The surface this binder covers is mostly a long helical stretch of its target, a DUF4214 domain-containing protein from Acetobacteraceae. A stripe of leucines and other nonpolar side chains runs along it, bordered by glutamates, arginines and other polar residues. The binder is a 76-residue minibinder that lays two helices against this stripe.

Target sequence: MTPRASLLLQGSDEEVVEKLYLALLGRFPDEGGRLHYLARLSGGPGAREAALQEILDSEEARGRGTTLPPDRPGTAEEASLAHLALQVAALREELAALRARPEGAGPEIHGEMVALRLELEALRAELRESVGPQP

Starting binder sequence: SIIRRLRREVRRQRRNIRSLRRNRRAALASISRSFPFFPFFGALAALIAQVEAVIDAYEDYIDENEEIIDELEDLL

Predicted starting complex, target first:
């Protein structure tokens, strides 16, 4: 369930940027996006709400069909729990994708690693056979 | 090169796990200052269990990747 805006917009600027990406885009911010929105959040009153709306209106969020529930006030404790829950969900989803098959993080990287591991294991077995006991 | 890509990916994964640990610590500290008046203790316990499980599973995955990277480096 996507947390309401009041929970996403509480915390440090870094926490807010991360929560916005996780909740609206389903991913951690890349370095460029993080720096961009950290600069935007320094822009004074209303900057956090503007960033939320900008990300919500983005092509990426619209492609995901992202919507927000109705807003109401929230406590700092609720905002901290929402952040933690968003991180857990994103990391669990990422790990499941990484373990499932070649579509893991960066589609070809995981598959390449598995293939290379199998080749290394085969090479090790071959080397052991060529180094047998001596008479 | 593929080894450089793999190491960069491992570093990203480690950063995410460190961030999760940091946020868990901060959340628990904040909530303990409000305890026993925090109304959702059962939901908190369930969330913390999920945090621990994902950290453990991710660390196992990272260790597997580092073993592969180390083996590749030994062959080169």
């Amino acid at each position: 369930m996507t947390p309401r805006a009041s929970l996403l917009l509480q915390g440090s600027d870094e926490e807010v940027v991360e929560k916005l990406y996780l909740a609206l885009l389903g991913r951690f911010p890349d370095e460029g996006g993080r720096l961009h929105y950290l600069a935007r959040l320094s822009g004074g009153p209303g900057a956090r709400e503007a960033a939320l709306q900008e990300i919500l209106d983005s092509e990426e969020a619209r492609g995901r069909g992202t919507t927000l529930p109705p807003d109401r006030p929230g406590t700092a404790e609720e905002a901290s729990l929402a952040h933690l829950a968003l991180q857990v969900a994103a990391l669990r989803e990422e790990l499941a994708a990484l373990r499932a098959r070649p579509e893991g993080a960066g589609p070809e990287i995981h598959g390449e690693m598995v293939a290379l591991r199998l080749e290394l294991e085969a090479l090790r077995a071959e080397l052991r056979e060529s180094v047998g006991p001596q008479p | 090169s593929i080894i450089r890509r793999l190491r960069r990916e491992v570093r990203r994964q480690r950063r995410n796990i460190r961030s999760l640990r940091r946020n868990r610590r901060a959340a628990l500290a904040s909530i303990s200052r409000s305890f026993p008046f925090f109304p959702f203790f059962g939901a908190l316990a369930a969330l913390i269990a999920q945090v621990e499980a994902v950290i453990d599973a991710y660390e196992d995955y990272i260790d597997e990747n580092e073993e592969i990277i180390d083996e590749l480096e030994d062959l080169l």

All structures and binding effects described here are computed, and none has been measured in a laboratory. Each variant is made from the running best and compared with it, beginning with the starting design.

What does Y61H/E71Q, in the binder's second helix, do?

Prediction: The modelled interface deteriorates. Binder Tyr61 lies against target Leu95, Leu98, Arg99 and His110, hydrogen bonding to the last, whereas the smaller histidine keeps only Leu98. Binder position 71 loses its faint contact with target Leu120 and Arg124, and the pose shifts. Losing the tyrosine is the likelier cause, though the mutations are not tested separately.

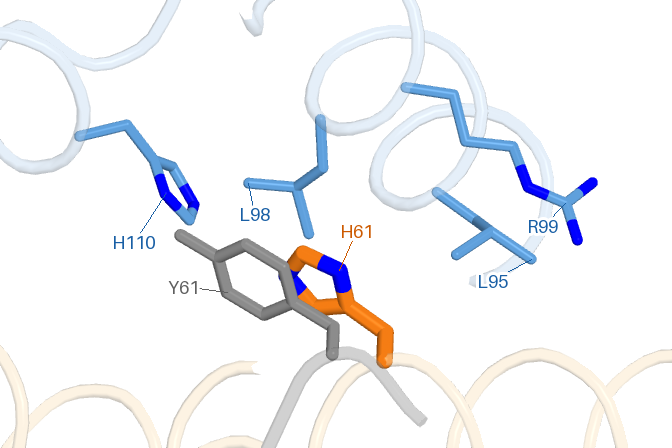
Y61H beside target Leu95, Leu98, Arg99 and His110, with the old side chain gray, the new one orange and target residues blue. The close-ups each come from a single predicted structure, whose polar contacts are dashed; the discussion ignores those that don't recur across predictions.

What happens with E9P, in the first helix?

Prediction: The modelled interface is essentially unchanged, and the starting design stays. Binder Glu9 has no steady partner, while the proline meets target Ile109 in a shifted pose. That nonpolar contact may offset the strain proline usually puts on a helix.

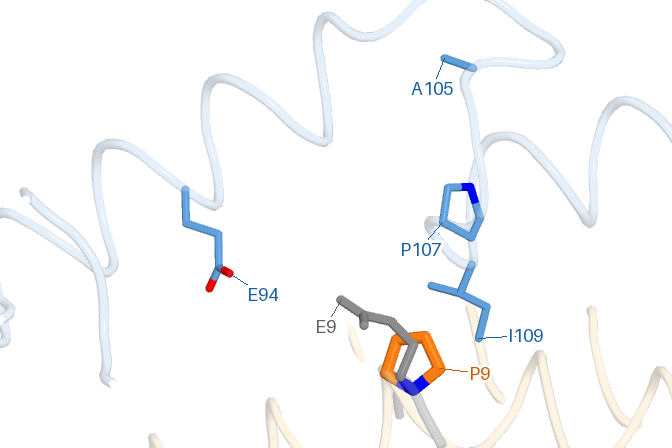
E9P with target Glu94, Ala105, Pro107 and Ile109.

How does N16S/S30L/Y61E fare?

Prediction: This combination makes the modelled interface deteriorate. Binder Glu61 keeps none of the tyrosine's contacts, and Ser16 only grazes target Phe28 and Gln87, where asparagine rested against Phe28 and Leu91. Binder position 30 remains marginal, and the pose shifts. No single mutation can be blamed, but a charged carboxylate seems a poor substitute for an aromatic ring beside leucines.

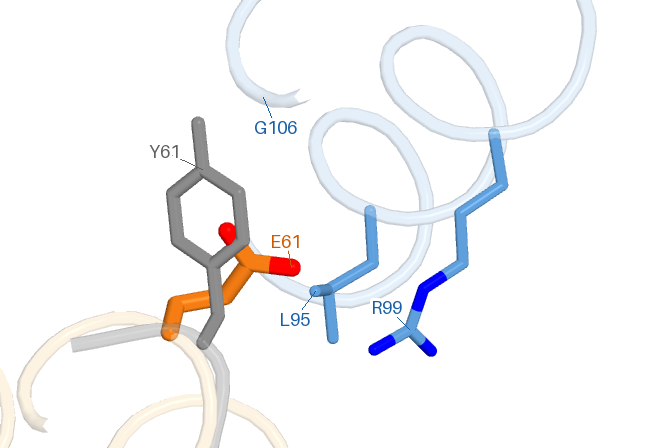
Y61E with target Leu95, Arg99 and Gly106, the old binder overlaid on the new pose.

What about Q50K, in the second helix?

Prediction: The modelled interface deteriorates sharply. Binder Gln50 hydrogen bonds to target Arg92, and with lysine there the binder cannot be placed with confidence. A plausible reason is that lysine cannot accept that bond and brings a positive charge up to another.

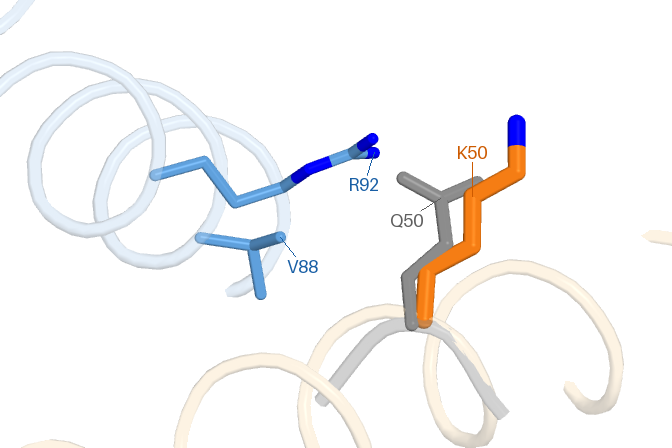
Q50K overlaid on the earlier pose, with target Val88 and Arg92.

How does the first helix take N23Q?

Prediction: The modelled interface deteriorates. Binder Asn23 hydrogen bonds to target His83 and Gln87. Glutamine, one carbon longer, keeps the His83 bond and adds packing against target His83 and Leu84, but loses the Gln87 bond. Although binder Ser19 gains a backbone hydrogen bond to that target glutamine, the shorter amide apparently fits better.

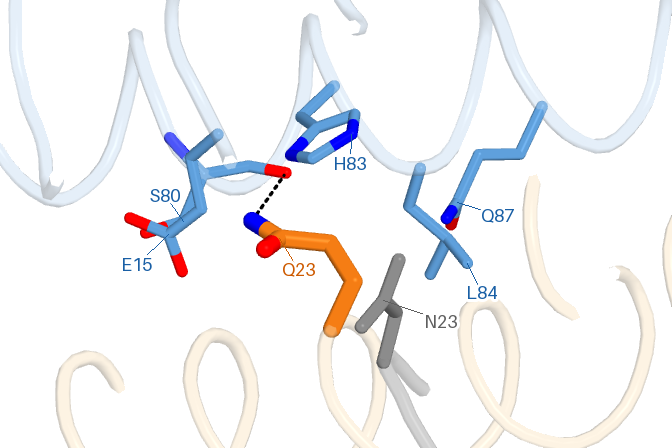
N23Q with target Glu15, Ser80, His83, Leu84 and Gln87, the old binder overlaid on the new pose.

What comes of A26R/N65Q, one mutation in each helix?

Prediction: The modelled interface improves, and this variant becomes the running best. Binder Ala26 has no lasting contact, but arginine reaches target Glu15 to form a salt bridge. Binder Gln65 only brushes target Met113, against which asparagine packed. As the pose shifts, binder Gln50 settles against target Arg92, and binder Ser34 loses its hydrogen bond to target Glu77. The new charge pair is an appealing explanation, though its effect is not isolated.

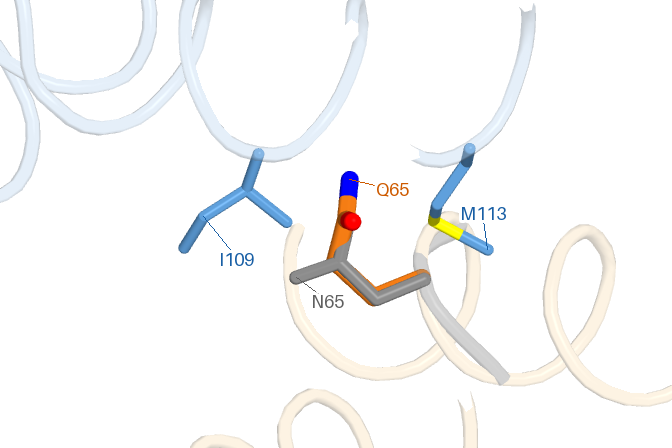
N65Q with target Ile109 and Met113, the old binder overlaid on the new pose.

What does L47F do in the second helix?

Prediction: Here the modelled interface deteriorates. Phenylalanine touches target Leu84 and Ala85 just as leucine does, but binder Gln50 loses both its hydrogen bond and its packing with target Arg92. The bulkier ring may disturb its neighbour one helical turn away without finding new partners itself.

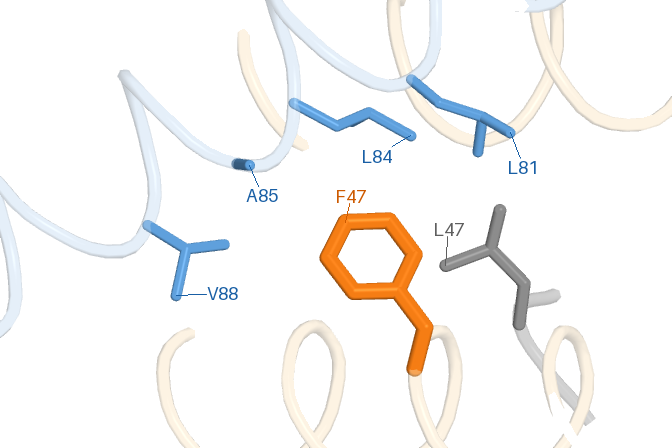
L47F with target Leu81, Leu84, Ala85 and Val88.

And L44P, earlier in the same helix?

Prediction: The modelled interface deteriorates severely. Binder Leu44 hardly touches target Leu81, yet the variant has no reliable pose. With so little contact at stake, the cause is probably structural, since proline lacks the backbone hydrogen that helical bonding needs.

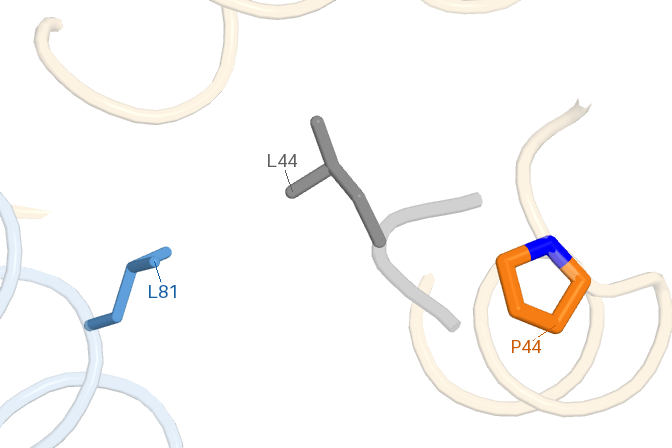
L44P overlaid on the earlier pose, with target Leu81.

Where does N16I, in the first helix, lead?

Prediction: The modelled interface deteriorates by a wide margin. Both side chains rest against target Phe28, so the local contacts do not explain the result. Elsewhere, binder Ile2, Arg12 and Tyr61 lose their contacts with target Glu112, Glu94 and Leu95 respectively, while binder Leu75 gains a backbone hydrogen bond to target Arg124.

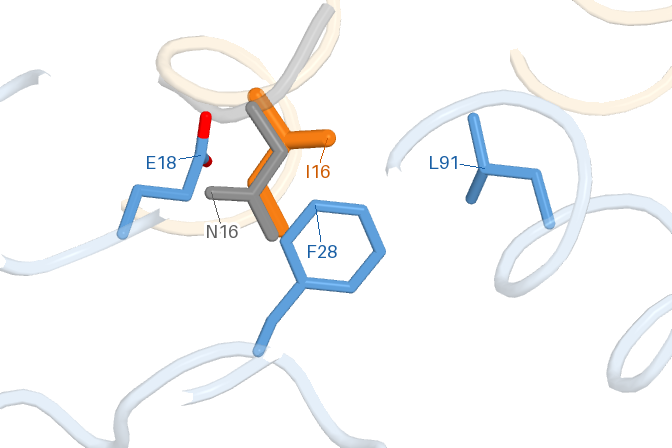
N16I with target Glu18, Phe28 and Leu91.

What is the effect of L20V/R24L, further along that helix?

Prediction: The modelled interface deteriorates greatly. Binder Leu20 spans target Gln87 and Leu91, but the shorter valine reaches only Gln87. Binder Leu24 packs against target Leu84, which arginine only skimmed, while binder Leu47 loses that same partner. The salt bridge from binder Arg12 to target Glu94 also goes. Reduced reach into the leucine stripe may be responsible, but either mutation could contribute.

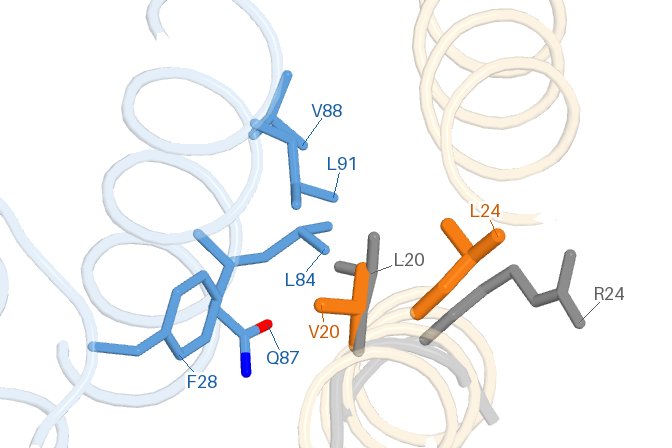
L20V/R24L with target Phe28, Leu84, Gln87, Val88 and Leu91.

How does the second helix take D60E?

Prediction: The modelled interface improves, and D60E joins the running best. Binder Asp60 has no steady partner, whereas glutamate just reaches target Arg99. A longer acidic side chain could favor attraction to that arginine. Still, the touch is faint and binder Val51 loses contact with target Leu84, so the contacts explain little.

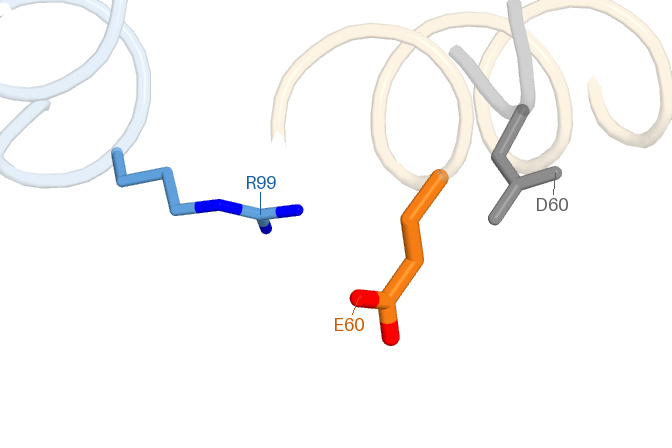
D60E with target Arg99.

What happens with R22E/E64D/L76V?

Prediction: Together they make the modelled interface deteriorate. Binder Glu64 forms a salt bridge with target Arg99 that aspartate does not, and binder Tyr61 also loses its packing on that arginine. At the binder's tip, Val76 gives up leucine's contact with target Leu116, while position 22 has no steady partner either way. The shortened side chains plausibly lack the necessary reach.

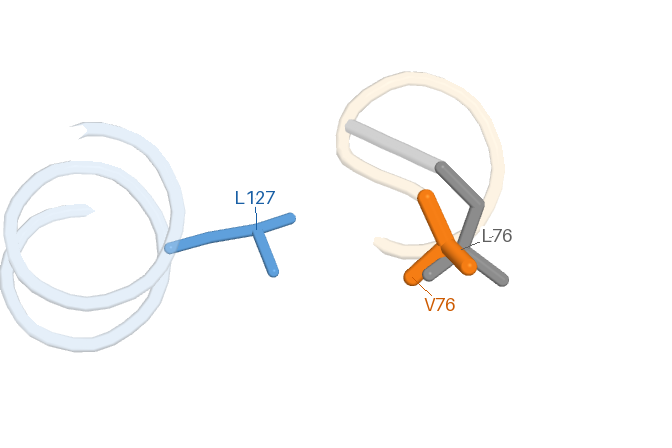
L76V with target Leu127, the old binder overlaid on the new pose.

How does Q13I/Q50N/Y61R fare?

Prediction: The modelled interface deteriorates drastically. No trustworthy pose emerges, so only the old contacts offer clues. Binder Gln13 grazes target Leu98, binder Gln50 bonds to target Arg92, and binder Tyr61 covers target Leu95, Leu98 and Arg99. Asparagine may be too short for the bond, and the new arginine would sit near a like charge, but these effects cannot be separated.

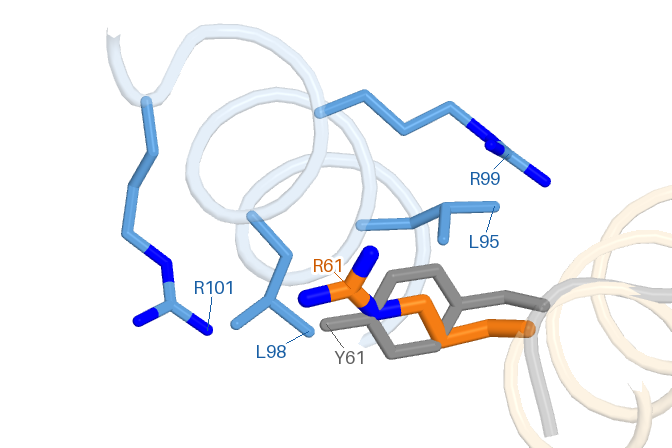
Y61R overlaid on the earlier pose, with target Leu95, Leu98, Arg99 and Arg101.

What about S19P/E64D?

Prediction: The modelled interface deteriorates steeply, leaving the binder's placement uncertain. Binder Ser19 hydrogen bonds to target Glu18 and Gln87, and proline both removes the hydroxyl and may distort the first helix. E64D again shortens the partner of target Arg99. Its earlier appearance came with a milder setback, which casts suspicion on the proline without proving the case.

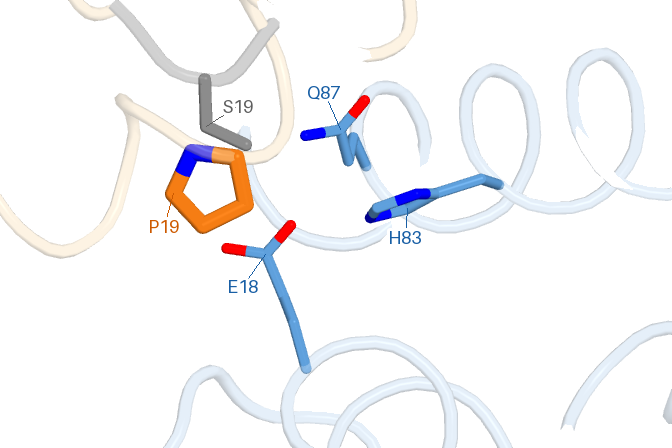
S19P overlaid on the earlier pose, with target Glu18, His83 and Gln87.

Where does A27I/I31F/I48L lead?

Prediction: The modelled interface improves, and all three mutations enter the running best. Binder Ala27 touches target Leu84, while isoleucine covers Ser80 and Leu81 as well. Binder Phe31 gives up its predecessor's contact with target Leu81, and binder Leu48 newly brushes target Leu84. Elsewhere, binder Arg15 gains a salt bridge to target Glu31, and binder Leu20 meets target Leu84. Fuller nonpolar packing by Ile27 is a reasonable explanation, although no variant tests it alone.

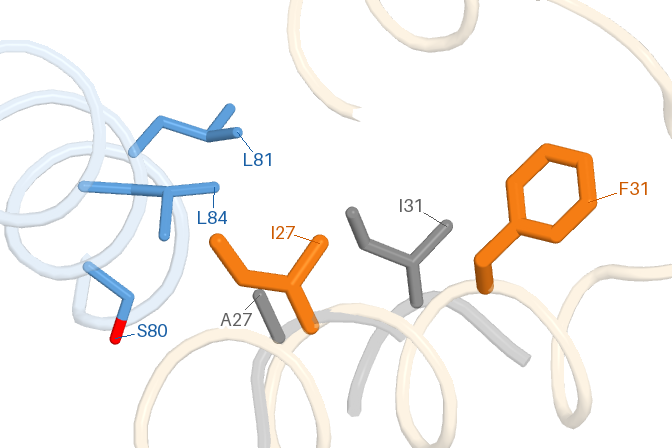
A27I/I31F with target Ser80, Leu81 and Leu84.

What comes of S19M/Q50K/L72H?

Prediction: The modelled interface deteriorates heavily, and the binder adopts a different pose. Binder Met19 lacks serine's bonds to target Glu18 and Gln87, and binder His72 loses leucine's packing on target Leu116. Binder Lys50 pairs with target Glu119, far along the chain from Arg92. That salt bridge belongs to another arrangement and apparently does not make up for the losses.

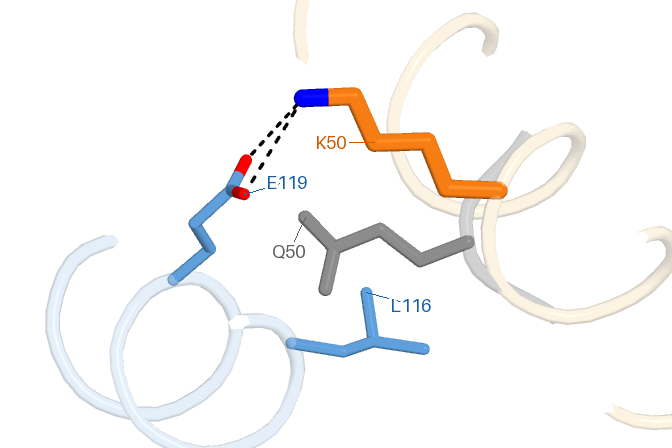
Q50K with target Leu116 and Glu119, the old binder overlaid on the new pose.

What does N23P do in the first helix?

Prediction: The modelled interface deteriorates sharply. In the running best, binder Asn23 hydrogen bonds to target Gln87 and the backbone of Ser80 while lying against His83 and Leu84. Proline merely grazes Gln87. The pose shifts, separating binder Arg15 from target Glu31 and breaking the bond from binder Ser19 to target Glu18. As with N23Q, losing asparagine's geometry probably matters, here compounded by helix strain.

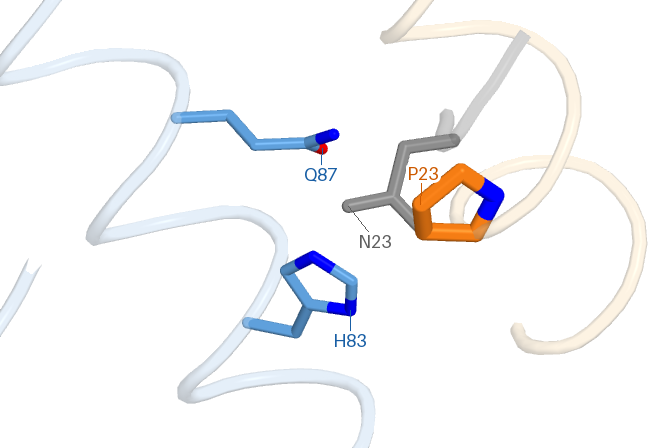
N23P with target His83 and Gln87, the old binder overlaid on the new pose.

The best design overall carries A26R/A27I/I31F/I48L/D60E/N65Q. Its modelled interface improves greatly on the start and is predicted with confidence.

Final binder sequence: SIIRRLRREVRRQRRNIRSLRRNRRRILASFSRSFPFFPFFGALAALLAQVEAVIDAYEEYIDEQEEIIDELEDLL

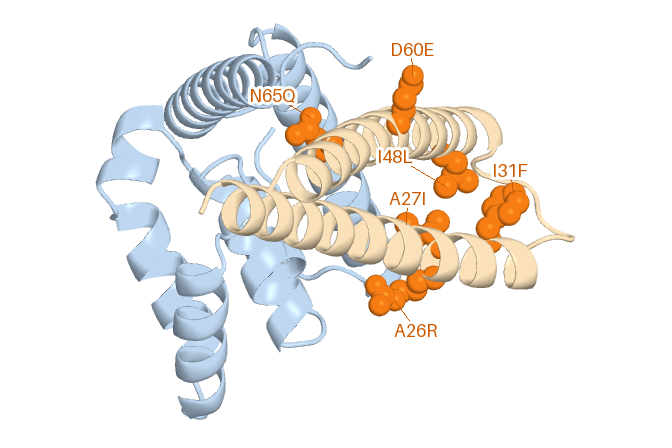
The whole final complex, with the target pale blue, the binder pale orange and side chains that differ from the start as orange spheres.

The predictions favor a binder that covers the target's nonpolar stripe with well-sized hydrophobic side chains. Binder Leu20, Ile27, Leu47, Val51 and Val54 cover the stretch from target Leu81 to Leu91. Binder Tyr58 and Tyr61 continue across target Leu95 and Leu98, and binder Ile68, Leu72 and Leu75 meet target Met113, Leu116 and Leu120. Several of these are never varied, so their role is inferred from contacts alone.

Beside the stripe, the predictions favor neutral polar residues of the appropriate length: binder Asn16 by target Phe28, binder Ser19 and Asn23 at target Gln87, and binder Gln50 at target Arg92. At the edges they lean toward long, complementary charges, with binder Arg12, Arg15 and Arg26 facing target Glu94, Glu31 and Glu15, and binder glutamates at 60 and probably 64 near target Arg99.

They disfavor lysine at binder position 50, phenylalanine at 47, isoleucine at 16 and glutamine at 23. Every variant that replaces Tyr61 or shortens Leu20 also loses ground, though always alongside other mutations. Proline is tolerated at binder position 9, but variants placing it at 19, 23 or 44 are predicted to bind far less well.